# Substitutions in an antibody Fv against a CHC2-type zinc finger

A phenylalanine sits between a proline and a cysteine in the loop at the centre of this site. The target is a CHC2-type zinc finger domain-containing protein from Actinomycetes, and the binder is an antibody Fv. All structures and binding effects here are computed, not measured, and may be mistaken.

Target: MAAFDPPDPRDIVAAVSPYAELSVLDVGVLRGTCPFCGSTAFRVRPGHGTFCCYGCGEGGDARAFRAAVERHG

Starting design: VH: EVQLVESGGGLVQPGGSLRLSCAASGFTFSKSFMHWVRQSPGKGLEWVARINVYLGNTRYADSVKGRFTISADTSKNTAYLQMNSLRAEDTAIYYCSRLGWDGYPGFDYWGQGTLVTVSS VL: DIQMTQSPILLSASVGDRVTITCRASQDIGYFLAWYQQRTNGSPRLLIYSTSNLQSGVPSRFSGSRSGTDFTLTISSLQPEDEADYYCQQTFTNPFTFGAGTKVEIK

The predicted pose of the binder on its target:
């Protein structure tokens, strides 16, 4: 069984960046406007490979983000 | 540089319809959120609707759901508000505004507004 | 829906006074709160975003702060051109609700 590698941080940023303008909020945290609800409480954590919107509750990894685009598109 | 110009307001009877337009320039319209906000003497500012121009998803205030439709035409850099089944309480100045994609600015640009009067 | 309760409704003050306007959110909205100024016959103008950040071109006498769900707009020394209506707005979740407004008058 292969050891688990941490997610490539570029995978979540690559998935999100066509739909949001991301900028640095803090070390390891990017901010933007949520593409799904328009909340400004949208965060991307490249080191964890995740996104989260505190305004609407969408979140997860790059696969989850692409699924959310399909649901909201 | 950024400019938003609303048009299409006027006098209409209850039950009637109007379509408002918001012509946008000075930013990438296809990657923006466009909003309609209205203002009446009794209620102040009231958010009405928004569209993610890129994805096409929309949200509405409960007071207008089923009666109003927000849309956008990227070939004309224009957002629209189709207002049907108008009521006296819809009388207001209607503004369009945008929300930036970067998550910090509020509604940073507003048009001049267009007056809608619903009168029997 | 998140209700934004603004107070006072009307504030009358003299030039040079320190004035404060408060806005309370009905639930936690973090720092996702904006303030707008609207002069007579004008469109709303963004003053402050994200609780305390001044929009470009806004005079430094304007400031914003937060304590929990209570938000404050302060004008440190009121000027004649500050006579206007002021609104708060939450940008945390839909619908992006506004406070009912505060009219600031010069005595």
């Amino acid at each position: 069984m292969a050891a688990f590698d941490p997610p490539d941080p570029r995978d979540i940023v690559a998935a999100v960046s066509p739909y949001a303008e991301l900028s640095v909020l803090d070390v390891g945290v990017l901010r933007g406007t949520c593409p799904f609800c328009g909340s400004t409480a949208f965060r991307v954590r490249p080191g964890h490979g995740t996104f989260c919107c505190y305004g609407c509750g969408e979140g997860g990894d790059a696969r989850a983000f692409r699924a959310a685009v399909e649901r909201h598109g | 540089e950024v400019q938003l110009v609303e048009s299409g307001g006027g006098l209409v009877q209850p039950g009637g319809s109007l379509r408002l337009s918001c012509a946008a320039s000075g930013f990438t319209f296809s990657k923006s959120f466009m909003h309609w906000v209205r203002q009446s003497p009794g209620k102040g500012l009231e958010w009405v609707a928004r569209i993610n121009v890129y994805l096409g998803n929309t949200r509405y205030a409960d007071s207008v759901k089923g009666r109003f439709t927000i849309s956008a035409d990227t070939s004309k850099n224009t957002a629209y508000l189709q207002m049907n089944s108008l009521r006296a309480e819809d009388t207001a100045i209607y503004y369009c505004s945008r929300l930036g994609w970067d998550g910090y600015p509020g509604f940073d640009y507003w048009g001049q507004g267009t007056l809608v009067t619903v009168s029997s | 829906d998140i209700q934004m309760t603004q107070s006072p409704i009307l504030l009358s003050a003299s030039v040079g006074d320190r004035v404060t306007i408060t806005c309370r959110a009905s639930q936690d909205i973090g720092y996702f709160l904006a303030w707008y100024q609207q002069r007579t016959n004008g469109s709303p103008r963004l003053l402050i975003y994200s609780t305390s950040n001044l929009q470009s071109g806004v005079p430094s006498r304007f400031s914003g702060s937060r304590s929990g769900t209570d938000f404050t707009l302060t004008i440190s020394s009121l000027q004649p051109e500050d006579e206007a209506d002021y609104y708060c707005q939450q940008t945390f979740t839909n619908p992006f609700t506004f406070g009912a407004g505060t009219k600031v008058e010069i005595k």

Numbering is sequential along each chain. Binder residues are marked heavy or light, and unmarked residues belong to the target. Each variant is built on and compared with the running best, initially the starting design.

## Variant 1

Heavy p.Asp102Ala accompanies light p.Phe92Trp/p.Phe96Leu. Heavy Asp102 grazes the Glu21 region, light Phe92 packs against Ala41 and Tyr54, and light Phe96 covers Gly38 and Ser39.

Predicted binding is weaker. No reliable pose emerges, so any harm from resizing the two rings is conjecture.

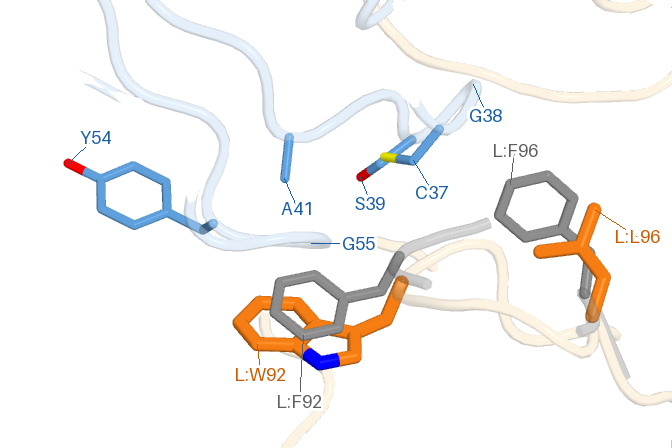
Light p.Phe92Trp/p.Phe96Leu overlaid on the earlier pose near Gly38, Ser39, Ala41 and Tyr54, with old side chains gray, new ones orange and target residues blue. These views use one predicted model apiece and draw its polar contacts as dashes; a bond that most other predictions lack is treated as absent in the text.

## Variant 2

Heavy p.Leu55Arg joins light p.Tyr31Trp/p.Phe92Leu. Heavy Leu55 rests on Tyr19 and Pro35, light Tyr31 hydrogen-bonds to Arg43, and light Phe92 meets Ala41 and Tyr54.

Again, predicted binding weakens. The pose is uncertain, though arginine may suit that hydrophobic patch poorly.

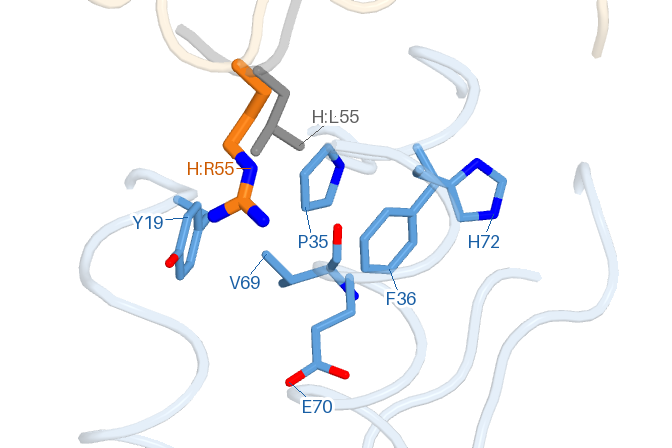
Heavy p.Leu55Arg overlaid on the earlier pose near Tyr19, Pro35 and Phe36.

## Variant 3

The substitutions are heavy p.Tyr104Ile and light p.Thr91Asp. Heavy Tyr104 packs against and hydrogen-bonds to Arg31, while light Thr91 bonds to Thr40 through backbone and side chain.

Predicted binding is much stronger, making this the running best. Both new residues only brush the target, while heavy Asn57 gains His72 packing and a bond to the Phe36 backbone. These contacts do not readily explain so large a gain.

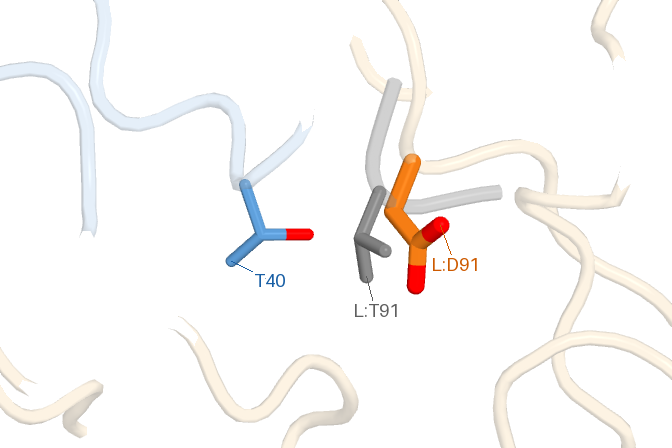
Light p.Thr91Asp beside Thr40.

## Variant 4

Heavy p.Leu55Val/p.Leu99Phe/p.Asp102Trp alters two loops. Heavy Leu55 touches Tyr19, Pro35 and Gly73, heavy Leu99 grazes Gly38, and heavy Asp102 lies against Glu21.

The result is far weaker predicted binding. No dependable pose forms; two added rings might crowd CDR-H3.

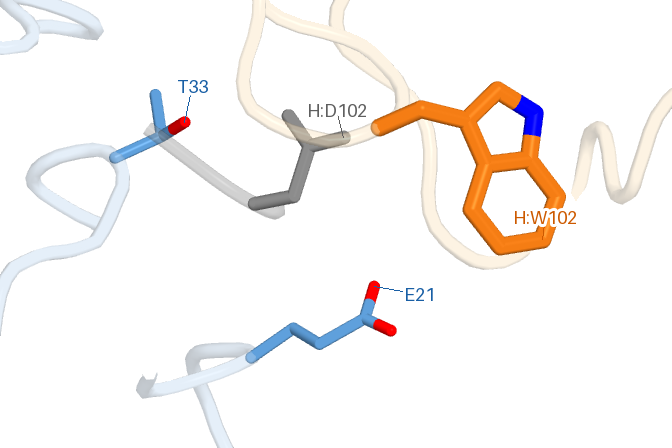
Heavy p.Asp102Trp overlaid on the earlier pose near Glu21 and Thr33.

## Variant 5

Heavy p.Tyr54Lys/p.Asp102Ser replaces residues packing against Tyr19 and Glu21, respectively.

Predicted binding falls sharply. Heavy Lys54 still reaches Tyr19, and the heavy Ser102 backbone bonds to Ser23. Heavy Trp101 trades Pro18 and Tyr19 for Glu21, suggesting a shifted loop, but the cause remains unclear.

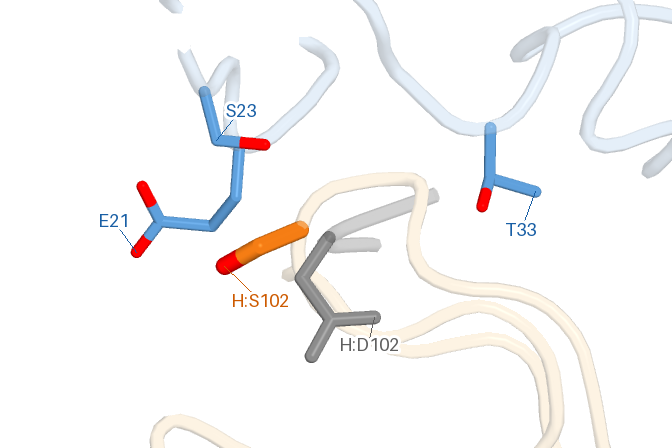
Heavy p.Asp102Ser near Glu21, Ser23 and Thr33.

## Variant 6

Heavy p.Leu99Gln comes with light p.Gly30Met/p.Phe32Ser. Heavy Leu99 skims Gly38, light Gly30 has no steady contact, and light Phe32 covers Thr40 and Ala41.

Predicted binding is stronger, and all three substitutions carry forward. Heavy Gln99 packs against Thr33 and bonds to the Gly38 backbone, light Met30 reaches Tyr54, and light Ser32 and Asp91 both hydrogen-bond to Thr40. Replacing a ring with serine plausibly opens room for this polar network, though no substitution is tested alone.

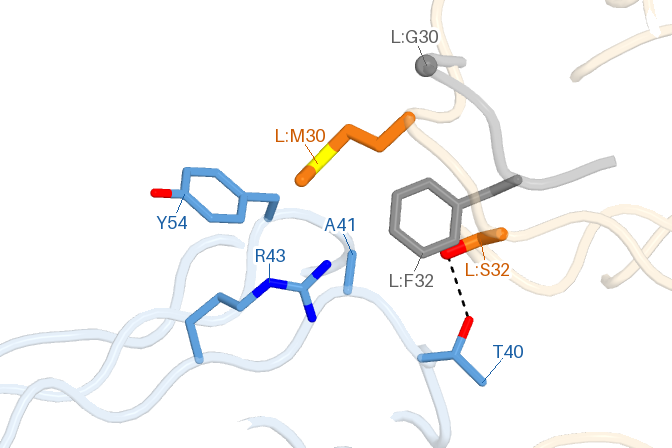
Light p.Gly30Met/p.Phe32Ser near Thr40, Ala41, Arg43 and Tyr54.

## Variant 7

In light p.Ser32Asn/p.Tyr49Ile/p.Phe92Tyr, the outgoing serine bonds to Thr40, the framework tyrosine grazes Arg31, and the phenylalanine packs against Ala41 and Tyr54.

This variant is predicted to bind much more weakly. Light Asn32 and Tyr92 preserve the old contacts, while light Ile49 makes none. Heavy Asn57 swaps Phe36 and His72 for Pro35, hinting at a small shift that hardly accounts for the drop.

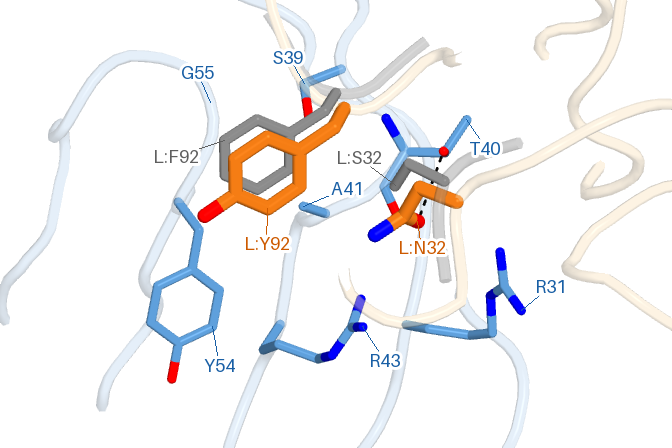
Light p.Ser32Asn/p.Phe92Tyr near Thr40, Ala41 and Tyr54.

## Variant 8

Heavy p.Asn57Tyr joins light p.Ser32Asn/p.Phe92Val. Heavy Asn57 contacts the Phe36 backbone and His72, light Ser32 bonds to Thr40, and light Phe92 spans Ala41 and Tyr54.

Predicted binding weakens greatly. Heavy Tyr57 reaches the Val69 and Gly73 backbones, and light Asn32 holds Thr40. However, light Val92 misses Tyr54 and light Thr93 releases Gly55, which may outweigh the additions.

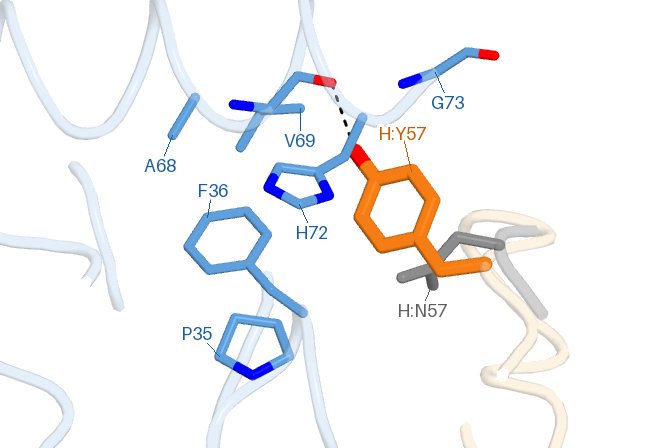
Heavy p.Asn57Tyr near Phe36, Val69, His72 and Gly73.

## Variant 9

Heavy p.Leu55Tyr/p.Arg59Tyr replaces a leucine lying against Tyr19, Pro35 and Phe36, and an arginine bonded to the Phe36 backbone.

Weaker predicted binding follows. Heavy Tyr55 keeps Tyr19 but turns toward Val69 and Gly73, and heavy Tyr59 makes no lasting contact. Losing both holds on Phe36 probably matters.

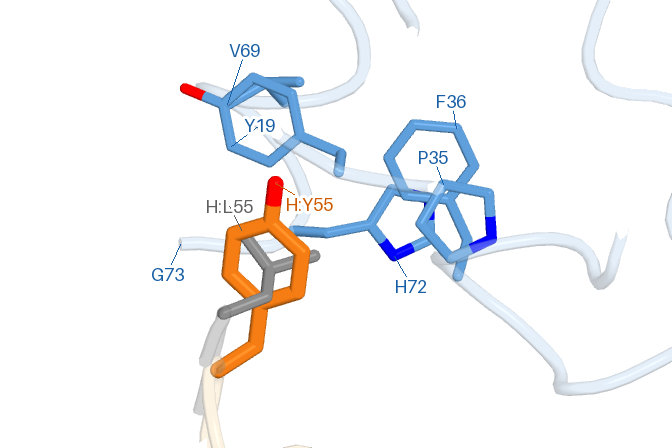
Heavy p.Leu55Tyr near Tyr19, Pro35, Phe36 and Val69.

## Variant 10

Heavy p.Asn52Tyr/p.Arg59Trp is combined with light p.Phe96Leu. Heavy Asn52 and Arg59 bond to the Pro35 and Phe36 backbones, respectively, and light Phe96 covers Gly38 and Ser39.

Binding is predicted to be far weaker. Heavy Tyr52 packs against Pro35 and bonds to the Tyr19 backbone, heavy Trp59 only skims the loop, and light Leu96 loses contact. The rings seem poor replacements for well-placed hydrogen-bond donors.

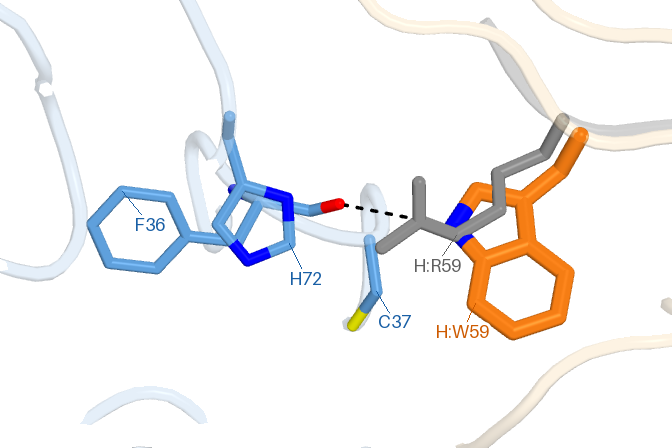
Heavy p.Arg59Trp near Phe36, Cys37 and His72.

## Variant 11

Light p.Ser32Asn/p.Phe92Tyr/p.Phe96Leu changes the partners of Thr40, of Ala41 and Tyr54, and of Gly38 and Ser39, in that order.

Predicted binding drops steeply. Light Asn32 and Tyr92 retain their partners, but light Leu96 again loses contact, perhaps lacking the reach of a ring.

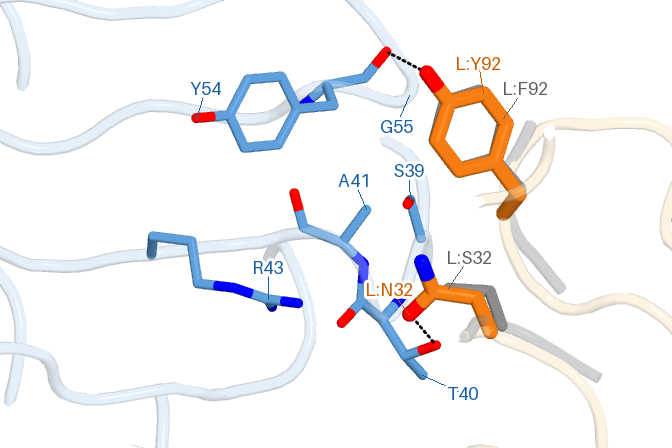
Light p.Ser32Asn/p.Phe92Tyr near Ser39, Thr40, Ala41 and Tyr54.

## Variant 12

Light p.Phe92His/p.Asn94Leu/p.Phe96Gln reworks CDR-L3. The phenylalanines cover Ala41, Tyr54, Gly38 and Ser39, and the asparagine bonds to the Cys37 backbone.

Here too, predicted binding is much weaker. Light His92 keeps its contacts, but light Leu94 merely packs against Cys37, light Gln96 grazes Gly38, and light Thr93 loses Gly55. The loop likely suffers from losing both hydrogen bonds and packing.

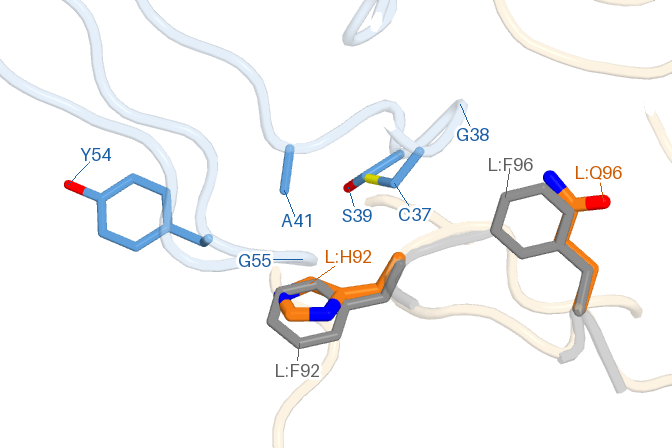
Light p.Phe92His/p.Phe96Gln near Gly38, Ser39, Ala41 and Tyr54.

## Variant 13

Heavy p.Asn52Phe accompanies light p.Met30Glu/p.Ser32Thr. Heavy Asn52 bonds to the Pro35 backbone, light Met30 touches Tyr54, and light Ser32 bonds to Thr40.

Predicted binding comes out weaker. Light Glu30 forms a salt bridge with Arg43, while heavy Phe52 and light Thr32 pack against their partners without hydrogen-bonding. The charge pair apparently cannot offset those losses and the missing Tyr54 contact.

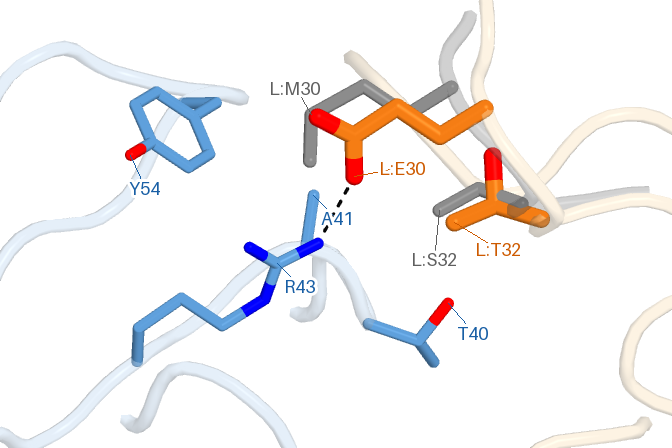
Light p.Met30Glu/p.Ser32Thr near Thr40, Arg43 and Tyr54.

## Variant 14

Heavy p.Gly100Ala/p.Asp102Ser joins light p.Ser32Asn. The heavy Gly100 backbone bonds to Thr33, heavy Asp102 brushes Glu21, and light Ser32 bonds to Thr40.

The prediction is for weaker binding. Heavy Ser102 barely engages and light Asn32 keeps Thr40, but heavy Ala100 loses the Thr33 bond, possibly because its methyl group restricts the backbone.

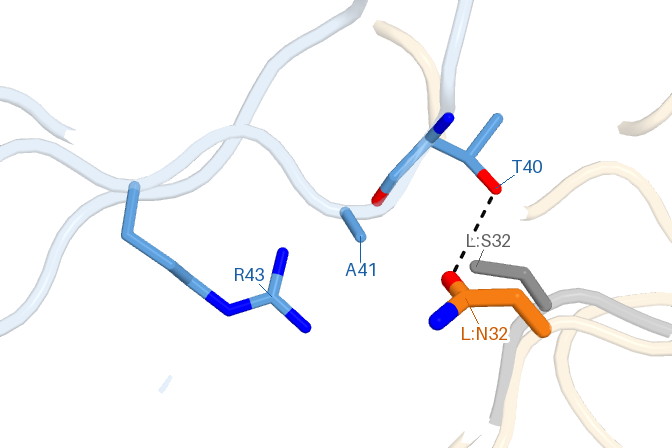
Light p.Ser32Asn near Thr40, Ala41 and Arg43.

## Variant 15

In heavy p.Arg50Trp/p.Tyr54Leu/p.Pro105Phe, the outgoing arginine bonds to the Phe36 and Cys37 backbones, the tyrosine packs against Tyr19, and the proline touches Thr40.

Predicted binding strengthens, and the substitutions are kept. Heavy Trp50 lies across Pro35 through Gly38, heavy Leu54 retains Tyr19, and heavy Phe105 spans Arg31, Gly32 and Thr40. Broader packing may repay the lost bonds, especially as heavy Asn57 regains the Pro35 backbone, but individual contributions are unresolved.

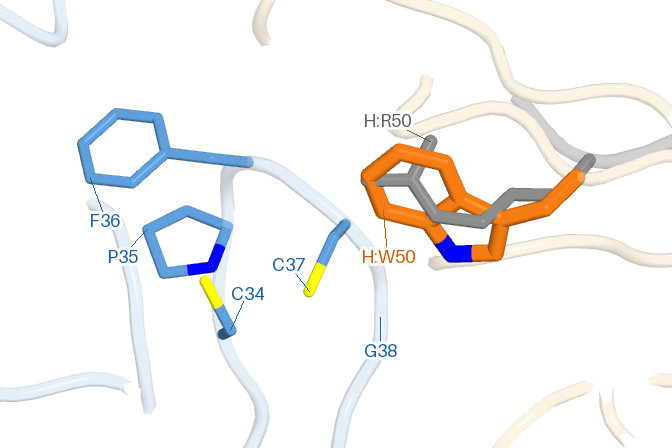
Heavy p.Arg50Trp beside Cys34 through Gly38.

## The resulting design

Variant 15 is the overall best, with a confidently modelled interface and far stronger predicted binding than the start. It carries heavy p.Arg50Trp/p.Tyr54Leu/p.Leu99Gln/p.Tyr104Ile/p.Pro105Phe and light p.Gly30Met/p.Phe32Ser/p.Thr91Asp.

Final design: VH: EVQLVESGGGLVQPGGSLRLSCAASGFTFSKSFMHWVRQSPGKGLEWVAWINVLLGNTRYADSVKGRFTISADTSKNTAYLQMNSLRAEDTAIYYCSRQGWDGIFGFDYWGQGTLVTVSS VL: DIQMTQSPILLSASVGDRVTITCRASQDIMYSLAWYQQRTNGSPRLLIYSTSNLQSGVPSRFSGSRSGTDFTLTISSLQPEDEADYYCQQDFTNPFTFGAGTKVEIK

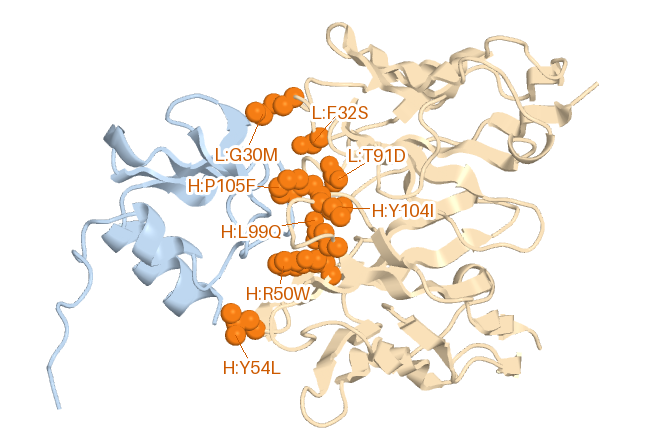
The final complex, with target pale blue, binder pale orange and side chains changed from the start as orange spheres.

## What the predictions favor

The loop from Thr33 to Ala41 carries the interface. The predictions favor aromatic cover at heavy 33, 50 and 105 and light 92 and 96, alongside donors to the loop's backbone: heavy Asn52, Asn57, Arg59 and Gln99, and light Asn94. Thr40 suits the compact polar pair of light Ser32 and Asp91. At the edges, heavy Leu54 and Leu55 meet Tyr19, and light Met30 meets Tyr54.

They disfavor rings at heavy 52, 57 and 59, enlarging light Ser32, and replacing heavy Leu55 or either CDR-L3 phenylalanine. Even heavy Asp102, despite its like-charged neighbor Glu21, finds no better replacement. Because every variant combines substitutions, these preferences apply most firmly to the combinations tested.